A binder for this site has to satisfy two kinds of chemistry at once: a helical face rich in leucine, isoleucine and tyrosine, and a scattering of charged side chains and strand backbone around it. The target is the virulence-associated protein D region from Peptoniphilus, and the binder is a nanobody, numbered sequentially along its chain. All structures here are computed, and every effect on binding is a judgment drawn from a prediction model's assessment of the interface, with nothing measured.

Target: MYAIVLDLNFEILKNHFEDPHKIAFDEISHELNKFAFEKTTGNIFIHRLEKDGLKDLYRAINRLSTIPWLKDSIRELRAFKIEDWSNFTSIIKES

Starting nanobody: QVQLQESGGGLVQPGGSLRLSCAASGSMKDLDLVGWYRQAPGKQRELVAAINIGGDTSYADSVKGRFTISRDNAKNTVYLQMNSLKPEDTAVYYCTATRLRGLDFYWGQGTQVTVSS

Folding the sequences together gives this model.
């Protein structure tokens, strides 16, 4: 299962958006949803399909690379392969 | 920056085979994702095959079982072995790559593959 995380330059985002953190990530979510990547808490996008993860990742990176305001503001884009994805929220809340 | 140069294209009969090569200049060590796109006349570019640094591969449904992507990091080279070629595979094939960091997406100049009787 593949995941994407983006590190954006907030100073540059201000030049493009009035509420840059929210609006920028909404736009990114819109684009990445086309390739089955969904935003989680913490600004990480997780591929939701059991197959085609690498193909969808490659297409997503290609698409994002054509967006001028994103190219201006991005400091780093990382992708990583996740063996397991676990939610420990209830354990922490119930302890 | 990274420059990509394709070779190995040409004219081939249906059922035949070709092996495309892509030489990368500069540093390949930061190119975690490499692959091949193609563009047939009058169509949009489409991803054909991709391979990551760890050797995981992915293919378009139209080429599964016929095409094989591989990479040789020591030689800074990516290959696409194309078997059982069909007229529908006629296209310009582009070597592509992206860095682990940043949002840089590199394209080669393209090599023509023509499958015709």
């Amino acid at each position: 299962m593949y995941a994407i995380v983006l590190d954006l330059n907030f100073e540059i985002l201000k030049n493009h958006f009035e509420d840059p953190h929210k609006i920028a990530f909404d736009e990114i979510s819109h684009e990445l949803n086309k390739f089955a990547f969904e935003k989680t808490t913490g600004n990480i996008f997780i591929h939701r399909l059991e197959k085609d993860g690498l193909k969808d990742l490659y297409r997503a990176i290609n698409r994002l690379s054509t967006i001028p305001w994103l190219k201006d503001s991005i400091r780093e884009l990382r992708a990583f392969k996740i063996e397991d994805w676990s939610n420990f929220t209830s354990i922490i809340k119930e302890s | 920056q990274v420059q990509l140069q394709e070779s190995g294209g040409g004219l081939v009969q249906p059922g035949g085979s070709l092996r495309l090569s892509c030489a990368a200049s500069g540093s390949m060590k930061d190119l975690d994702l490499v692959g091949w796109y193609r563009q047939a006349p009058g169509k949009q570019r489409e991803l054909v095959a991709a391979i990551n640094i760890g050797g995981d591969t992915s293919y378009a449904d139209s080429v599964k079982g016929r095409f094989t992507i591989s990479r040789d990091n020591a030689k800074n080279t990516v290959y696409l072995q194309m078997n059982s070629l069909k007229p529908e595979d006629t296209a310009v094939y582009y070597c592509t790559a992206t860095r682990l960091r940043g949002l840089d997406f590199y394209w080669g100049q393209g090599t023509q593959v023509t499958v015709s009787s």

At the outset, the binder's CDR1, CDR3 and framework surround the target's helical Tyr58, while CDR2 reaches its strand residues Tyr2 and Lys81. This design is the first running best. Each mutant is made from the running best and compared with it, and all substitutions are in the binder.

The first mutant combines p.Asp56Leu in CDR2 with p.Phe105Thr in CDR3, and predicted affinity is lower. Asp56 had a salt bridge to the target's Lys81, and Phe105 lay against its Tyr58, Ile61 and Asn62. Leucine has no charge and threonine covers less surface, so either could be responsible; the mutant cannot be placed reliably.

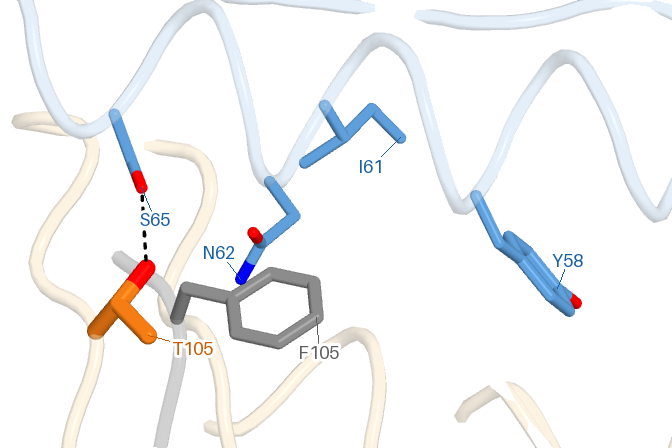
The p.Phe105Thr site beside target Tyr58, Ile61, Asn62 and Ser65, with the old side chain gray, the new one orange and target residues blue. The close-ups each come from a single predicted structure, whose polar contacts are dashed; only those that persist from model to model count as bonds in the text.

With p.Leu33His in CDR1, predicted binding is much weaker. Leu33 rested on the target's Leu57 and Tyr58, and with histidine no dependable complex emerges. A rigid, polar ring probably suits this greasy patch poorly.

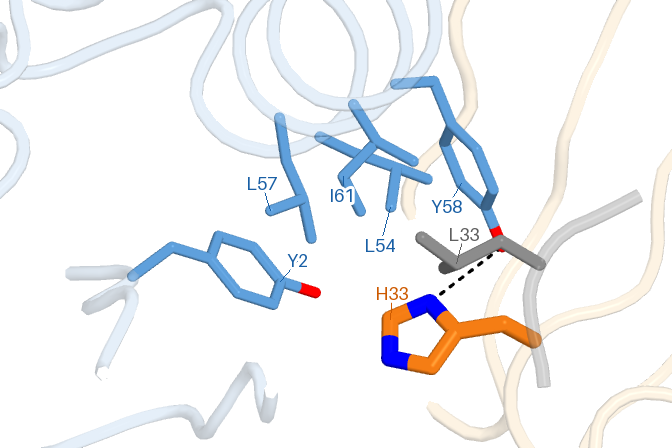
The p.Leu33His site with target Leu54, Leu57, Tyr58 and Ile61.

At the base of CDR3, p.Ala97Asp lowers predicted affinity. Ala97 hydrogen-bonded to the target's Tyr58 through its backbone, which aspartate could also do in principle. The mutant's position is uncertain, but an added charge may disturb the foot of the loop.

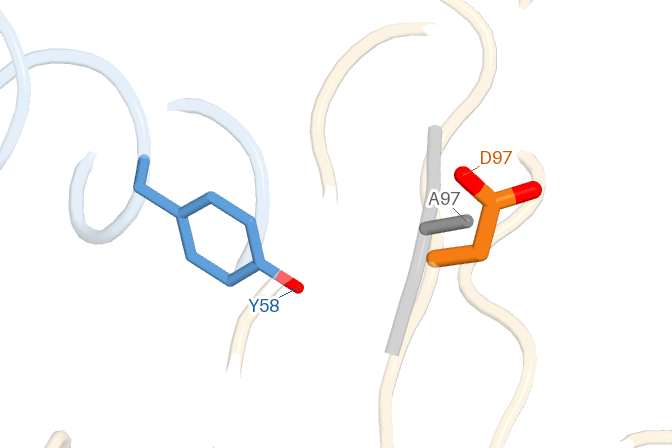
The p.Ala97Asp site with target Tyr58.

Pairing p.Asp56Tyr in CDR2 with p.Phe105Met in CDR3 makes predicted binding far weaker. The charge facing the target's Lys81 and the aromatic ring beside its Tyr58 are both removed. No credible arrangement is found, and the two effects cannot be separated.

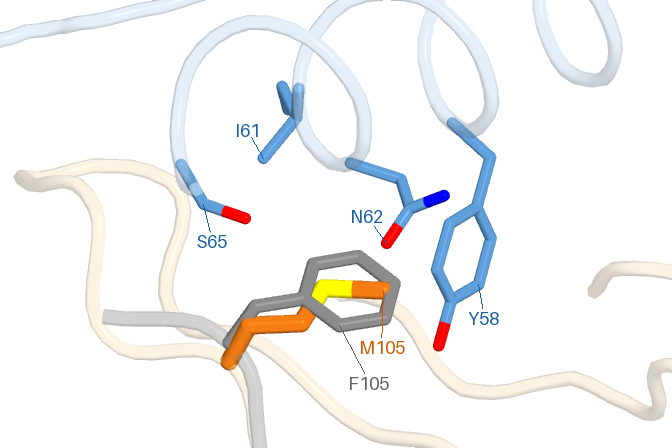
The p.Phe105Met site with target Tyr58, Ile61, Asn62 and Ser65.

Predicted affinity is essentially unchanged by p.Tyr59Phe in CDR2. Either ring only grazes the target's Lys55, so the hydroxyl seems to contribute little.

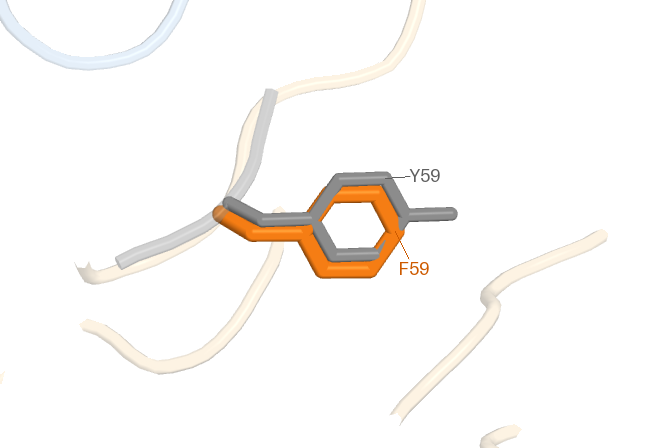
The p.Tyr59Phe site, with no target residue near enough to draw.

The CDR2 substitution p.Ala50Arg weakens predicted binding. Ala50 sat against the target's Leu54 and Tyr58, whereas the arginine forms a salt bridge with the target's Asp56 in a different docking arrangement. A long, charged side chain presumably does not fit the original space.

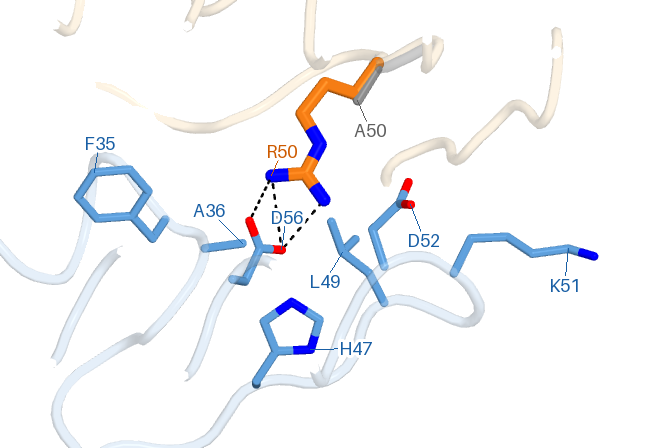
The p.Ala50Arg site, with the old binder laid onto the new pose, near target Phe35, His47, Lys51, Asp52 and Asp56.

With p.Tyr59Arg in CDR2, predicted affinity stays about level. Arginine, like tyrosine, merely brushes the target's Lys55. The binder's Leu100 gains contact with target Ala79, while its Ser58 loses a hydrogen bond to the Lys55 backbone. Position 59 appears peripheral.

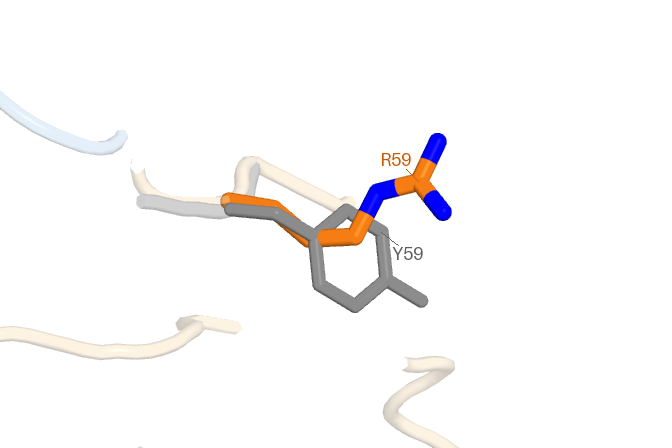
The p.Tyr59Arg site, with no target residue within drawing range.

Together, p.Leu33Tyr in CDR1 and p.Thr98Arg in CDR3 send predicted affinity sharply lower. Leu33 covered the target's Leu57 and Tyr58, and Thr98 its Ile61. Both replacements are bulkier and could crowd the helix, but without a trustworthy pose neither can be singled out.

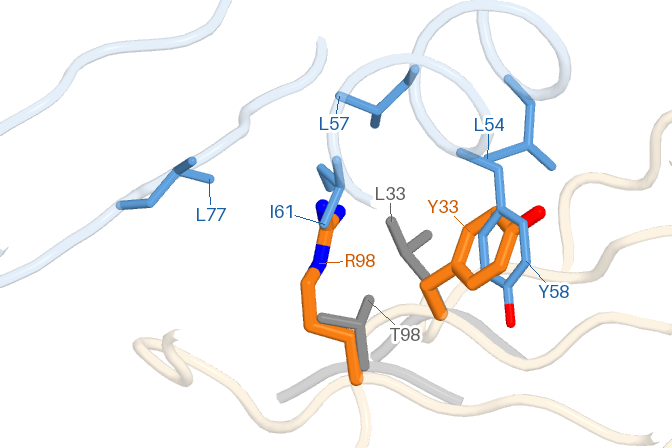
The p.Leu33Tyr and p.Thr98Arg sites, laid onto the earlier design's pose, with target Leu54, Leu57, Tyr58, Ile61 and Leu77.

Predicted binding is far weaker for p.Asp56Glu in CDR2 with p.Leu103His in CDR3. Glutamate keeps the charge that paired with the target's Lys81, though at greater length. Leu103 nestled among the target's Leu64, Ser65, Leu70 and Ile74, a mostly nonpolar hollow where histidine could be costly. That remains a suspicion, since both changed and the pose is unresolved.

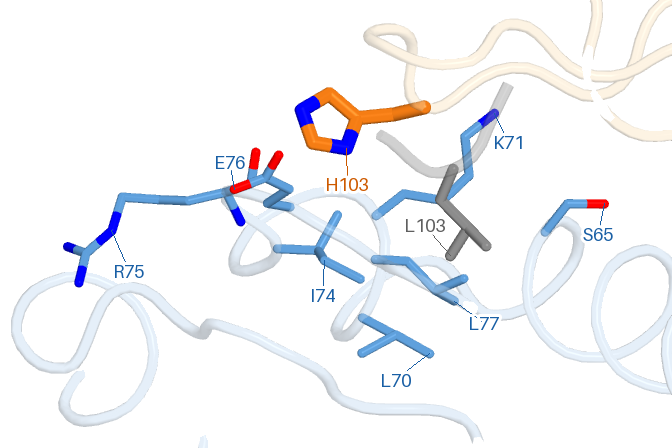
The p.Leu103His site, laid onto the earlier design's pose, with target Ser65, Leu70, Lys71, Ile74 and Leu77.

On its own, p.Leu33Gln in CDR1 gives much lower predicted affinity. Leucine's fit against the target's Leu57 and Tyr58 gives way to no convincing complex. Glutamine is flexible and similar in size, which points to polarity as a liability it shares with histidine.

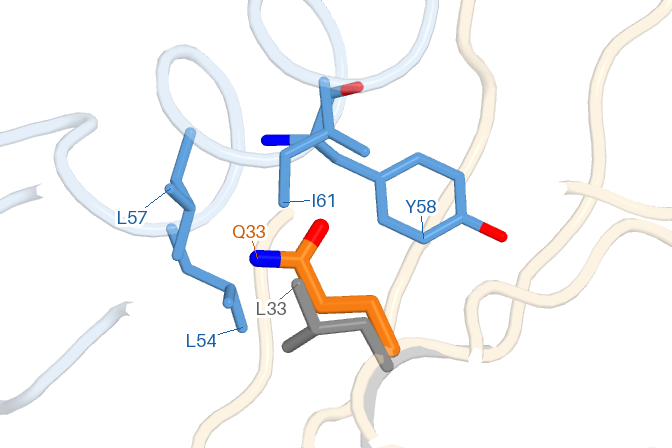
The p.Leu33Gln site, laid onto the earlier design's pose, with target Leu54, Leu57, Tyr58 and Ile61.

In CDR3, p.Arg101Ile leaves predicted binding much as it was. Arg101 stood close to the like-charged Arg78 of the target, while isoleucine only skims its Glu76 and Leu77. Removing that apparent repulsion earns nothing evident, perhaps because solvent already screens it.

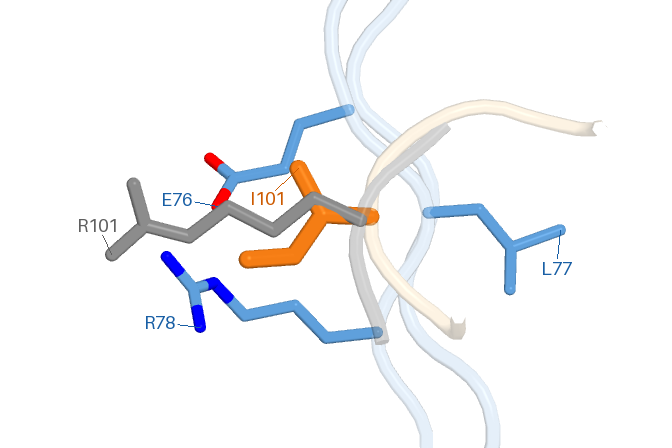
The p.Arg101Ile site with target Glu76, Leu77 and Arg78.

Predicted affinity falls with p.Ala50Leu in CDR2. Leucine meets the target's Leu54 and Tyr58 as alanine did, and the binder's Leu33 now reaches Leu54. However, the binder's Gly35 loses its backbone hydrogen bond to Tyr58, and its Tyr37 parts from target Asn62. Taken with the arginine mutant, this suggests that bulk here prevents close seating.

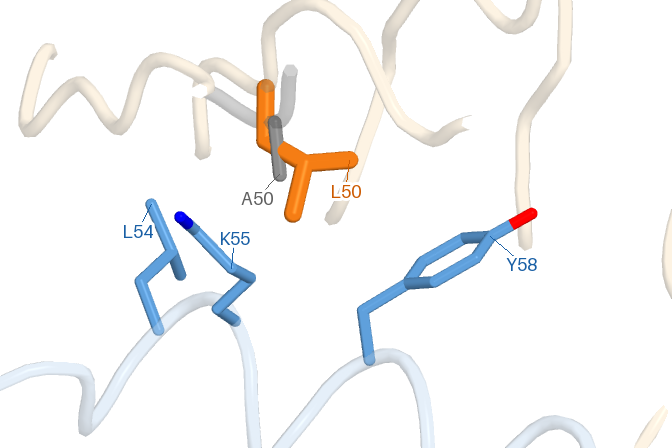
The p.Ala50Leu site with target Leu54, Lys55 and Tyr58.

The single CDR2 substitution p.Asp56Ile makes predicted binding weaker. The salt bridge to the target's Lys81 is replaced by glancing contact with its Tyr2 and Leu54. Hydrogen bonds from binder Asn52 to Tyr2 and from binder Tyr37 to Asn62 disappear, and binder Lys64 approaches the like-charged target Lys51. Aspartate seems to hold this polar edge in register.

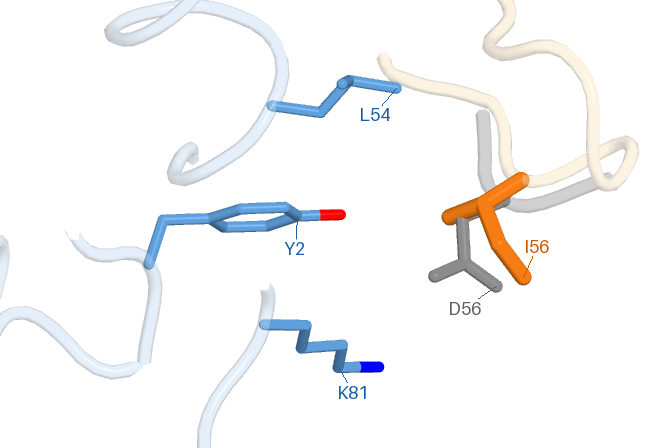
The p.Asp56Ile site with target Tyr2, Leu54 and Lys81.

With p.Gly102Arg in CDR3, predicted affinity is higher. Glycine hardly met the target's Glu76 and Leu77; arginine hydrogen-bonds to the backbone of its Arg75 and, through its own backbone, to its Lys71. The binder's Arg101 now pairs backbone to backbone with Leu77, and its Leu103 gains Ile61 and a backbone bond to Lys71. Although Leu103 leaves target Ser65 and binder Ser58 loses its bond to Lys55, the loop appears better anchored. This becomes the running best.

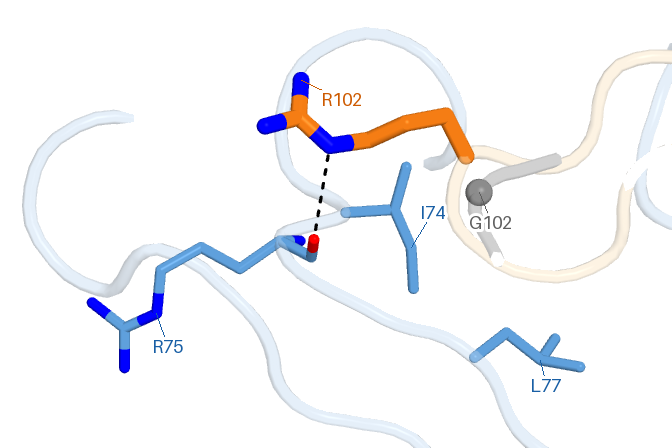
The p.Gly102Arg site with target Ile74, Arg75 and Leu77.

In CDR1, p.Leu33Met strengthens predicted binding. Methionine keeps leucine's contacts with the target's Leu57 and Tyr58 and extends to Leu54. It plausibly supplies reach without the polar groups of histidine or glutamine, and it is carried forward.

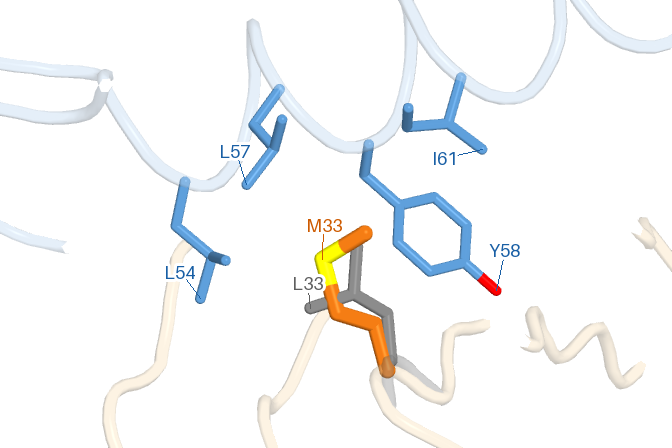
The p.Leu33Met site with target Leu54, Leu57, Tyr58 and Ile61.

The CDR3 pair p.Thr98Val and p.Leu103Ile raises predicted affinity. Valine swaps a hydroxyl for a methyl and touches the target's Tyr58 as well as Ile61. Isoleucine trades Ile61 for Ser65 while keeping Leu64, Leu70, Ile74, Leu77 and the backbone bond to Lys71. The binder's Ala50 gains contact with target Leu54, and its Ala97 loses the bond to Tyr58. A better nonpolar fit is likely, though neither substitution can claim it alone. Both enter the running best.

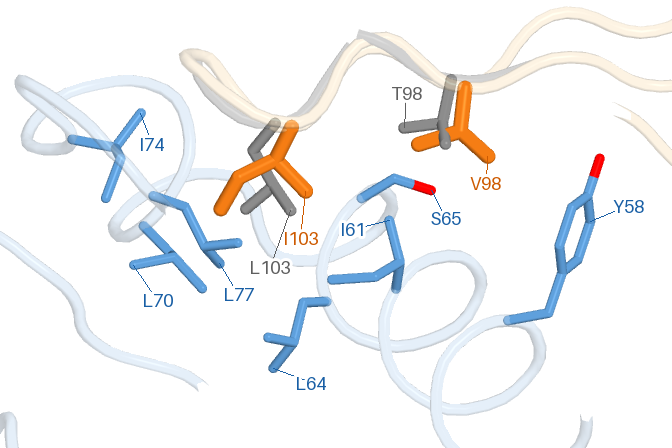
The p.Leu103Ile and p.Thr98Val sites with target Tyr58, Ile61, Leu64, Ser65, Leu70, Ile74 and Leu77.

Combining p.Gly35Arg in CDR1 with p.Leu100Val in CDR3 leaves predicted binding far weaker. Gly35 offered a backbone hydrogen bond to the target's Tyr58, and Leu100 spanned its Ile61, Leu77 and Ala79. Arginine may obstruct the tyrosine and valine may fall short, but no reliable pose remains to show either.

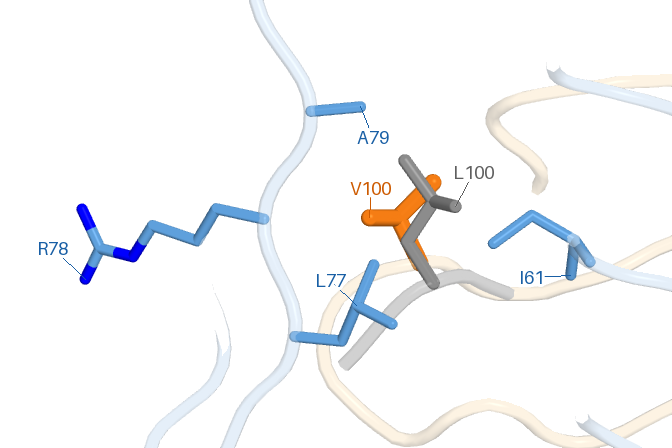
The p.Leu100Val site, laid onto the earlier design's pose, with target Ile61, Leu77, Arg78 and Ala79.

Predicted affinity is much lower with p.Val34Pro in CDR1. Both residues make only marginal contact with the target's Tyr58, so the effect looks indirect. The binder's Met33 gains a backbone bond to Tyr58, but its Val98 loses that tyrosine and its Leu100 leaves Ile61 and Leu77. Proline, lacking an amide hydrogen, may distort the strand that supports CDR3.

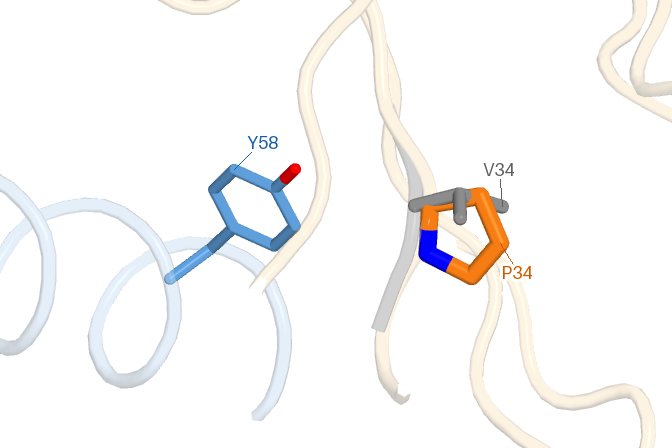
The p.Val34Pro site with target Tyr58.

With p.Val34Leu in CDR1 and p.Ile103Asn in CDR3, predicted binding is greatly weakened. Position 34 still scarcely reaches the target's Tyr58. Asparagine hydrogen-bonds to the target's Leu64 backbone and stays against Leu64, Ser65, Ile74 and Leu77, but loses Leu70 and the backbone bond to Lys71. An amide in this hollow is a plausible cost, though the larger residue at 34 may also matter.

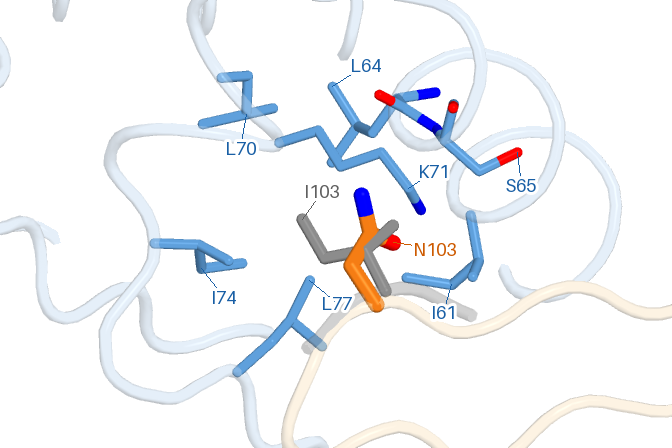
The p.Ile103Asn site with target Ile61, Leu64, Ser65, Leu70, Lys71, Ile74 and Leu77.

The best design overall carries p.Leu33Met, p.Thr98Val, p.Gly102Arg and p.Leu103Ile. Its predicted affinity is far higher than that of the starting nanobody, and its interface is modelled with confidence.

Final nanobody: QVQLQESGGGLVQPGGSLRLSCAASGSMKDLDMVGWYRQAPGKQRELVAAINIGGDTSYADSVKGRFTISRDNAKNTVYLQMNSLKPEDTAVYYCTAVRLRRIDFYWGQGTQVTVSS

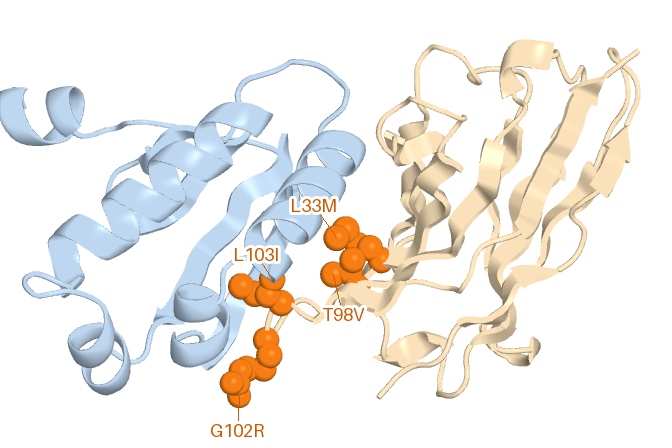
The whole final complex, with the target pale blue, the binder pale orange and side chains that differ from the start as orange spheres.

The predictions favor a binder that closely encloses the target's Tyr58 and covers the nonpolar surface on either side. On the binder, that means a flexible hydrophobic residue at 33 for target Leu54 and Leu57, and a small one at 50. Valine at 98 and isoleucine at 103 are favored as a pair, the latter filling the hollow formed by target Leu64, Leu70, Ile74 and Leu77. The binder's Gly35, Tyr37, Leu47, Thr96, Leu100 and Phe105 complete the modelled core, though none was varied alone.

At the margins, the predictions favor polar anchors: binder Asp56 for target Lys81 and Tyr2, and arginine at 102, with CDR3 hydrogen-bonded to target Lys71 and the Leu77 backbone. Binder positions 59 and 101 tolerate the changes tried. The things to avoid in the binder are polar side chains at 33 and probably 103, bulk at 50, aspartate at 97, proline at 34 and loss of the charge at 56.